Student: The target is a threonyl-tRNA synthetase editing domain-containing protein from Euryarchaeota: MHLLFKHVDYIYWKTKKKAVKNREELNEENRERRIEEALLVYLAIEEGDSDKIDDAVNEILDVSGRIKAKRIVLFPFIHLFIDKPASPEVSMHILDEITKKLGMEVYRIPFGWYKEYEYRSKGHPLSTLSRRV

The starting design is a 72-residue minibinder: GEVRVRFRGREYTLDEFRRFAARANERYLALSRAGRVTEEEEQFYANVAAAYADAMSMKENNDRDRIYQDYQ

The two are predicted to dock like this:
């Protein structure tokens, strides 16, 4: 699993067209949203990453603690040079498990939708980090 | 419009930057296995990944205006 972290003043997203058949359901909270003051976490999820859930949670908590972020926004994103992407069903399950185990204020950019998004990086030395698990 | 990436003062097409970012990722993995990645190198490779992620997102949203952000 490749994790890319951005410490942001805000992250805004708006869902657009369906990207895959098996996708996350939209509701009033996740269709379009702006989250202020967050750690934005891109996740490129690979085959076999069901065994890496705890490692991913630990990396997210470590980075969040280092930058003193109190809100997490999970952003499933495949284009981070992974070998074999997990199926949509496995990917959504891994996202659910990560969400439950973080024990923090967590938001999810919906899996399986094209979306427009906008963010402003805080621009300090730890504002962009990456981890492999 | 065509998606372009500006990185360390140089402008790339998306295809050029994809190849650059793929090679950078391979170098990072090799260094990481050897336990020899400095904090500055970690930041460099994270910025390459960030620039590529932003560019791919713009392409997926049907080639919006080019990204004008100089990545370090």
């Amino acid at each position: 699993m490749h994790l890319l972290f951005k410490h942001v003043d805000y992250i805004y997203w708006k869902t657009k067209k369906k990207a895959v058949k098996n996708r996350e359901e939209l509701n009033e909270e996740n269709r379009e949203r702006r989250i202020e003051e967050a750690l934005l976490v891109y996740l490129a999820i690979e085959e076999g990453d069901s065994d890496k859930i705890d490692d991913a949670v630990n990396e997210i908590l470590d980075v969040s603690g280092r930058i003193k972020a109190k809100r997490i926004v999970l952003f499933p994103f495949i284009h981070l040079f992974i070998d074999k992407p997990a199926s949509p069903e496995v990917s959504m399950h891994i996202l659910d498990e990560i969400t439950k185990k973080l024990g923090m204020e967590v938001y999810r950019i919906p899996f399986g939708w094209y979306k427009e998004y906008e963010y402003r990086s805080k621009g300090h030395p730890l504002s962009t980090l990456s981890r492999r698990v | 419009g065509e998606v372009r990436v500006r990185f360390r003062g140089r402008e790339y097409t998306l295809d050029e930057f994809r190849r650059f970012a793929a090679r950078a990722n391979e170098r990072y993995l090799a260094l990481s296995r050897a336990g020899r990645v400095t904090e500055e190198e970690e930041q460099f490779y994270a910025n390459v990944a960030a620039a590529y992620a932003d560019a791919m997102s713009m392409k997926e949203n049907n080639d919006r205006d080019r990204i004008y952000q100089d990545y370090q």

How does it sit on the target?

Tutor: Every structure and binding effect here is a computed prediction, not a measurement. The binder's helix 2 lies across the target's strands, with A46, A50 and A53 facing the target and D54 forming a salt bridge with target K6. Binder Y52 rests on target loop residues H79 and F81. From helix 1, N25 also touches target F81 and hydrogen-bonds to target R132.

Student: Could A53D cost the binder some of its grip?

Tutor: Yes, the predicted grip loosens sharply. Alanine sits against target Y42 and F77, whereas with aspartate the binder finds no reliable placement. Burying a charge among aromatic rings is probably too costly.

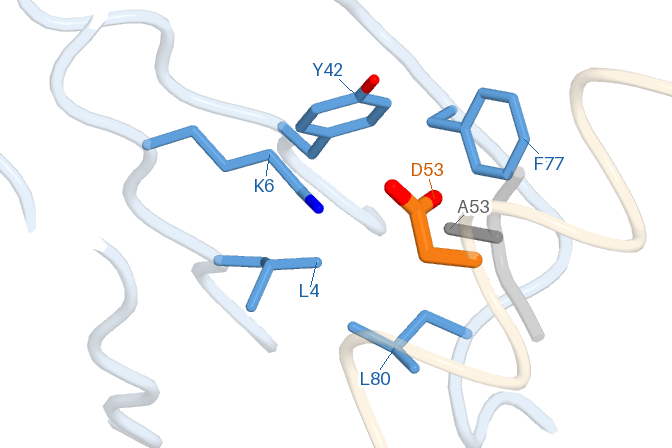
A53D beside target L4, K6, Y42, F77 and L80, with the old side chain gray, the new one orange and target residues blue. Here and below, any dashes link polar atoms that lie close in one sampled model; the text follows the consensus of the predictions, so the two can differ.

Student: Can the E39F design out-bind the parent sequence?

Tutor: No, it is predicted to tie. This helix 2 glutamate has no lasting target contact, while phenylalanine reaches target L126, and binder D54 adds contacts with target Y42 and Y117. These bring no evident benefit, so E39 stays.

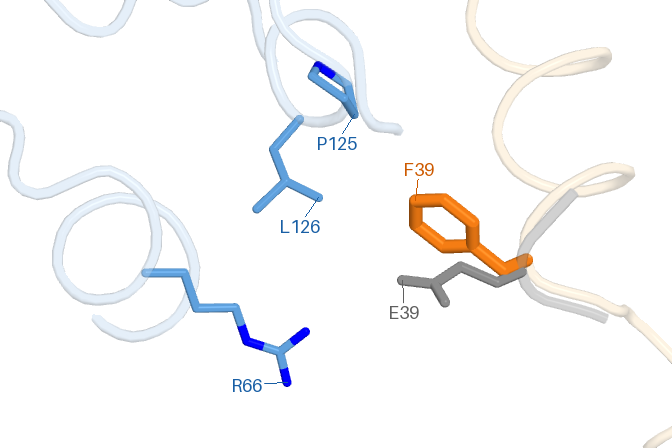
E39F with target R66, P125 and L126.

Student: Does A53F strengthen the binder's hold?

Tutor: No, predicted binding gets far weaker. Alanine's fit against target Y42 and F77 gives way to an uncertain pose. Phenylalanine matches their chemistry, but the space is probably too small for another ring.

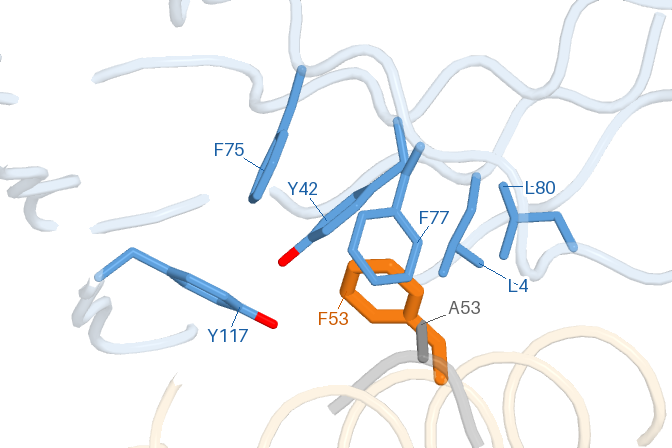
A53F amid target L4, Y42, F75, F77, L80 and Y117.

Student: Hypothetically, would N47H make binding worse or better?

Tutor: Neither, by the predictions. This helix 2 asparagine only grazes target T128. Histidine leans on it more fully, but that seems to add little, and the edit is dropped.

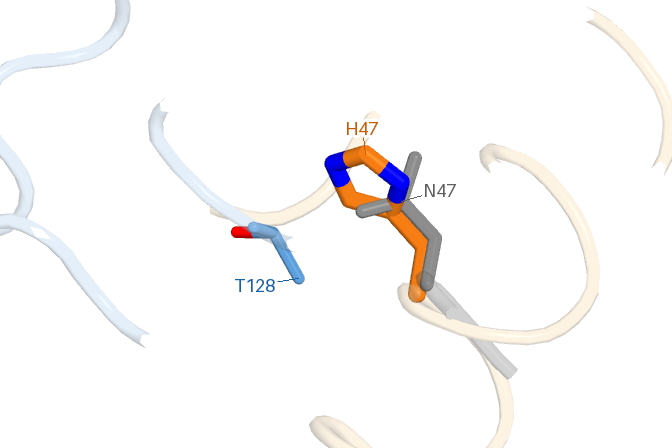
N47H next to target T128.

Student: Could Y52G loosen the grip?

Tutor: Yes, the modelled grip loosens greatly. Glycine removes the ring that lies against target H79 and F81, and no dependable pose remains. Its flexibility may also unsettle helix 2.

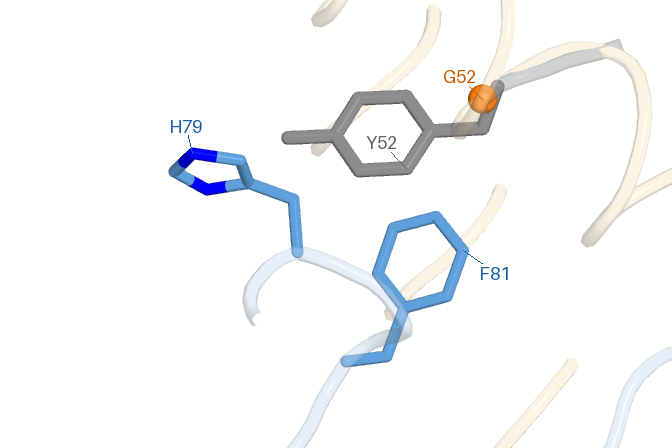
Y52G with target H79 and F81.

Student: Can A50S out-bind the parent sequence?

Tutor: Yes, it is predicted to. Alanine touches target L4, while serine hydrogen-bonds to target K6, so a small hydroxyl seems to suit this spot beside a charged amine. Binder L29 also gains contact with target R132, and binder A49 with target L4. A50S joins the parent sequence.

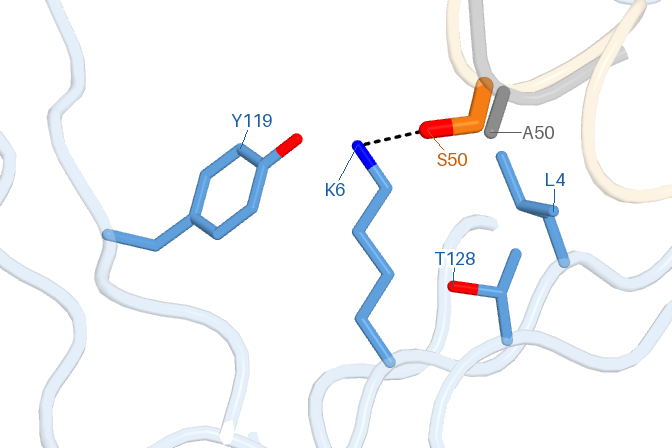
A50S with target L4, K6, Y119 and T128.

Student: Does A53V strengthen the hold of this new parent sequence?

Tutor: No, computed binding gets weaker. Valine keeps alanine's contacts with target Y42 and F77 and adds L4 and L80. However, binder A22 leaves target F81, and binder E60 loses its hydrogen bond to target H79. The extra bulk may wedge the surfaces apart.

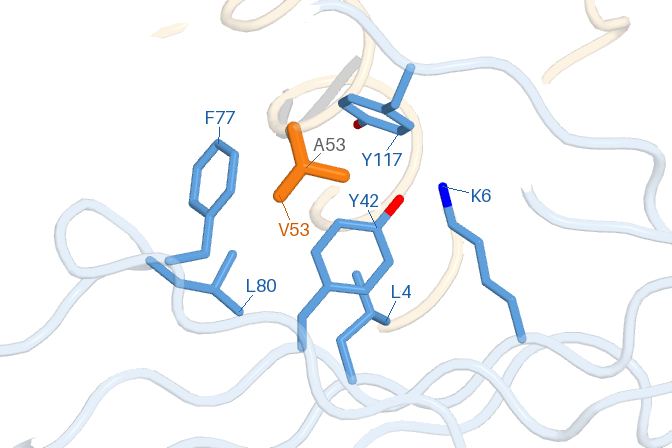
A53V among target L4, K6, Y42, F77, L80 and Y117.

Student: Would Y52T make the binder worse or better?

Tutor: Worse, in predicted binding. Threonine only brushes target H79 and F81, apparently too short to replace the ring. Binder M56 picks up target F77, but binder A22 loses target F81.

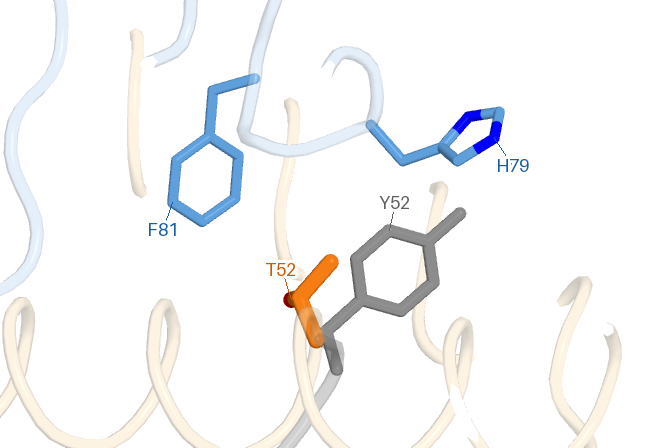
Y52T beside target H79 and F81.

Student: Could D54E cost some grip?

Tutor: Yes, the grip is expected to loosen. Glutamate retains the salt bridge to target K6 and the hydrogen bond to target Y119, but loses the bond to Y117 and the packing against Y119. Binder A49 and N61 lose contacts too. The charge is unchanged, so the added length probably fits this polar cluster poorly.

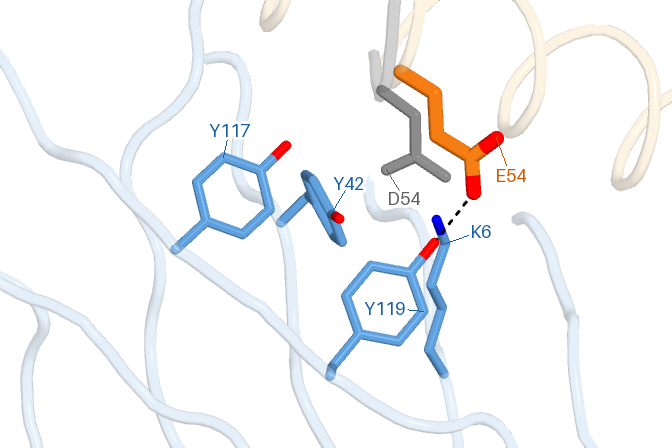
D54E with target K6, Y42, Y117 and Y119.

Student: Can the N25E design beat the parent sequence?

Tutor: No, its predicted binding falls far short. Glutamate still touches target F81, and the hydrogen bond to target R132 becomes a salt bridge. Binder E42 also pairs with target R131. Yet binder A22 and Y52 come away from target F81 and H79 respectively, which may outweigh the new charge pairs.

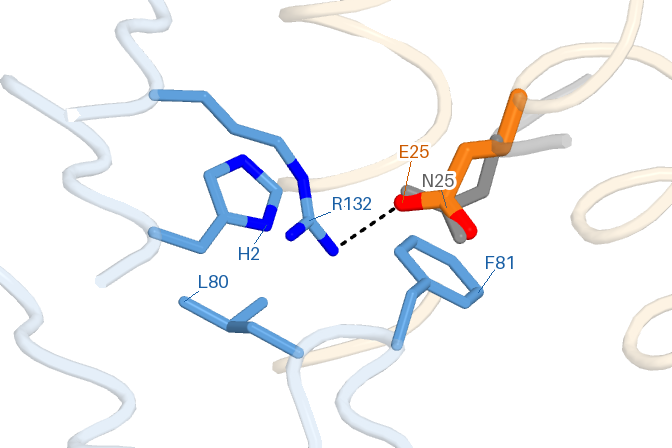
N25E near target H2, L80, F81 and R132.

Student: Does D54I strengthen binding?

Tutor: No, modelled binding gets much weaker. Isoleucine merely skims target Y119 and cannot make aspartate's bonds to target K6, Y117 and Y119, which likely leaves polar groups short of partners. Binder R64 also ends up near target K16, bringing two positive charges together.

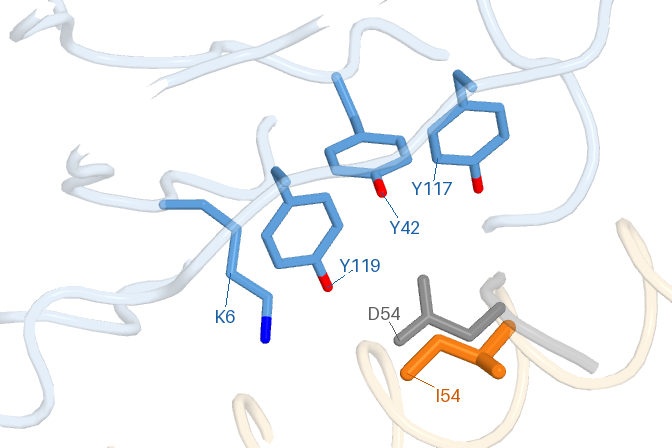
D54I with target K6, Y42, Y117 and Y119.

Student: Hypothetically, would A49V make binding worse or better?

Tutor: Better, the predictions say. This helix 2 alanine touches only target L4, whereas valine reaches target H2, L4 and F81, apparently filling spare room in a largely hydrophobic patch. Binder S50 gains packing against target L4 and binder D54 bonds to target Y42, although binder A22 loses target F81. A49V is carried forward with A50S.

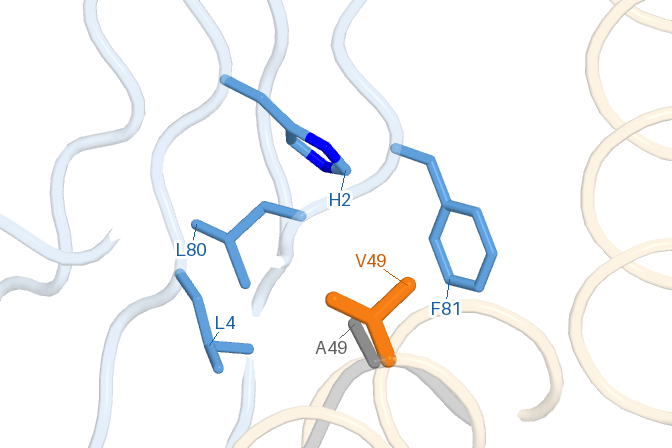
A49V with target H2, L4, L80 and F81.

Student: Could D65N cost the binder some of its grip?

Tutor: No, the predicted grip tightens. This loop aspartate has no stable target partner, while asparagine lies against target Y117 and hydrogen-bonds to its backbone. An amide can donate a hydrogen bond where a carboxylate cannot, which may help seat the binder's adjoining strand. There, binder R66 gains a backbone bond with target Y117 and contact with E118. Binder A53 and E60 each lose a contact, but D65N enters the parent sequence.

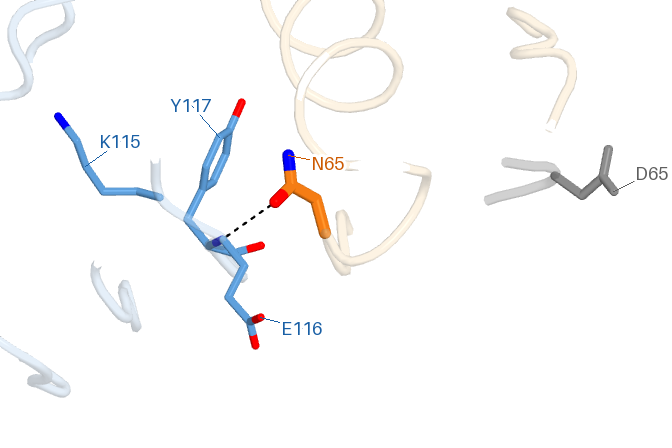
D65N with target K115, E116 and Y117, the old binder laid onto the new pose.

Student: Can A46T out-bind that parent sequence?

Tutor: No, it is predicted to fall far short. Threonine keeps alanine's packing against target T128 and L129 and adds a hydrogen bond to target S130. The contacts don't explain the drop, though a branched side chain may sit awkwardly in this part of helix 2.

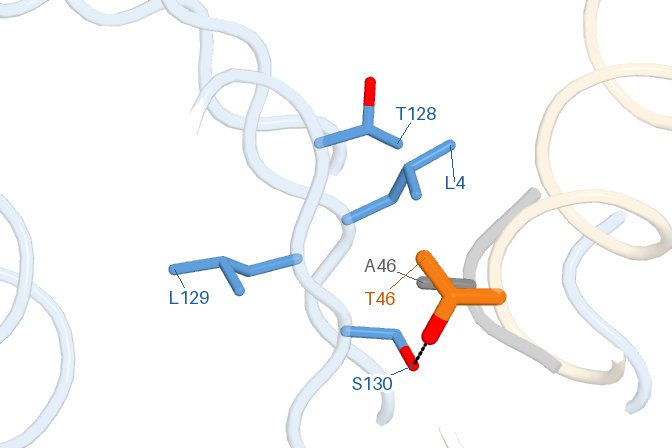
A46T beside target L4, T128, L129 and S130.

Student: Does A53V strengthen the hold now that V49 and N65 are present?

Tutor: No, predicted binding weakens again. Alanine now touches only target F77, and valine adds Y42 and L80. But binder Y52 loses target H79, and binder Q69 loses its hydrogen bond to target K6. As before, local bulk seems to disturb the fit elsewhere.

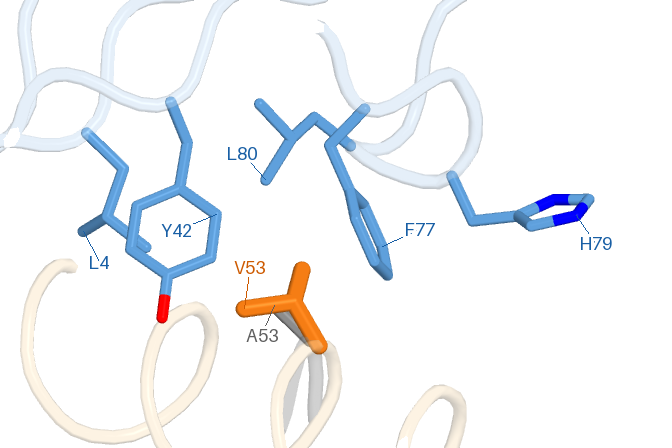
A53V with target L4, Y42, F77, H79 and L80.

Student: Would I67Y make binding worse or better?

Tutor: Worse, as modelled. Isoleucine, on the binder's strand 3, nestles against target Y117 and Y119, while tyrosine only grazes target K17. Binder N65 also loses its hold on target Y117, suggesting that the larger ring dislodges this segment.

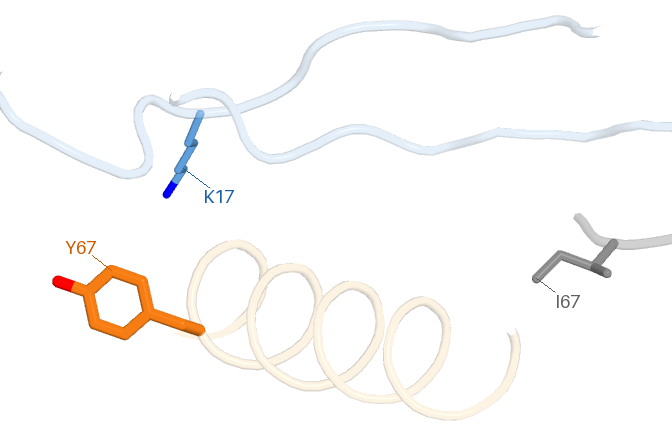
I67Y with target K17, the old binder laid onto the new pose.

Student: Could Y71R loosen the grip?

Tutor: Yes, the computed grip loosens. This loop tyrosine only brushes target Y119, and arginine finds no lasting partner. The pose shifts, and although binder E60 regains target Y114, binder N65 loses target Y117 and binder D54 its bond to target Y42. The tyrosine may support the interface indirectly.

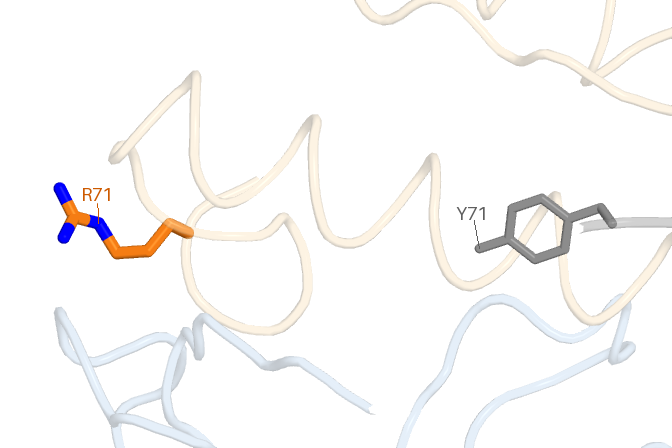
Y71R, the old binder laid onto the new pose, with no target residue near enough to draw.

Student: Can N25E out-bind the parent sequence as it now stands?

Tutor: No, predicted binding again falls far short. Salt bridges form with target R132 and, through binder E42, target R131. This time position 25 loses target F81, and binder L29 and Y45 lose their contacts with target R132. In both N25E designs, the charge pairs seem to come at the expense of the surrounding fit.

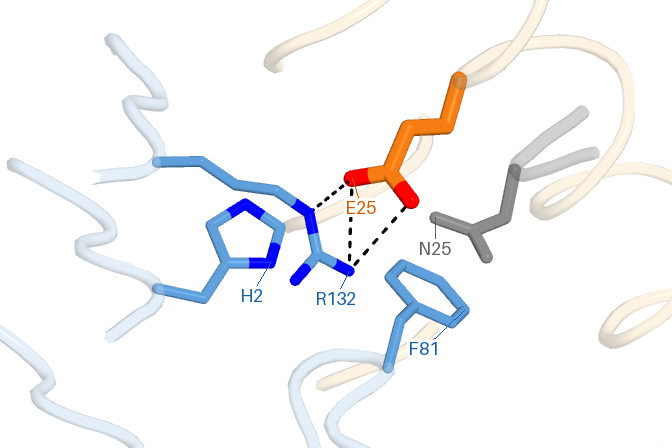
N25E with target H2, F81 and R132.

Student: Which design comes out best overall?

Tutor: A49V+A50S+D65N, which has a confidently modelled interface and is predicted to bind far better than the start: GEVRVRFRGREYTLDEFRRFAARANERYLALSRAGRVTEEEEQFYANVVSAYADAMSMKENNDRNRIYQDYQ

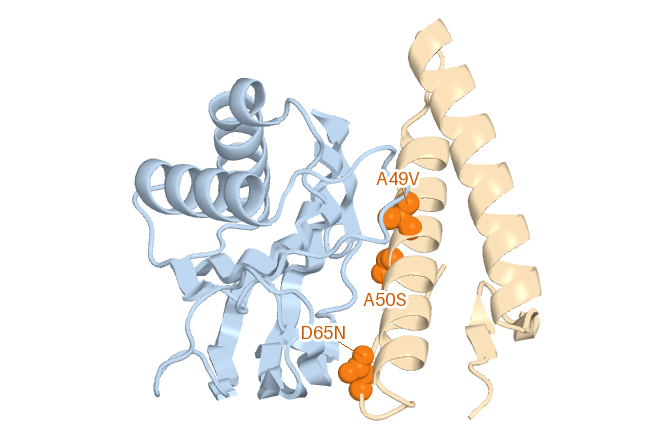
The whole final complex, with the target pale blue, the binder pale orange and the side chains that differ from the start as orange spheres.

Student: What does this target want from a binder?

Tutor: The predictions favor a closely fitted helix 2, with valine at 49 against target H2, L4 and F81, serine at 50 bonding to target K6, and a tyrosine ring at 52 against target H79 and F81. They favor alanine at 46 and 53, and the short, charged aspartate at 54 for target K6 and its neighboring tyrosines. Outside that helix, they prefer neutral asparagines at 25 and 65, isoleucine at 67 where the binder's strand pairs with the target's, and tyrosine at 71.

They argue against bulk or charge at 53, threonine at 46, shrinking 52, a longer or nonpolar residue at 54, glutamate at 25, tyrosine at 67 and arginine at 71. An extra contact or salt bridge does not ensure better predicted binding, so each edit has to be judged by how the whole interface responds.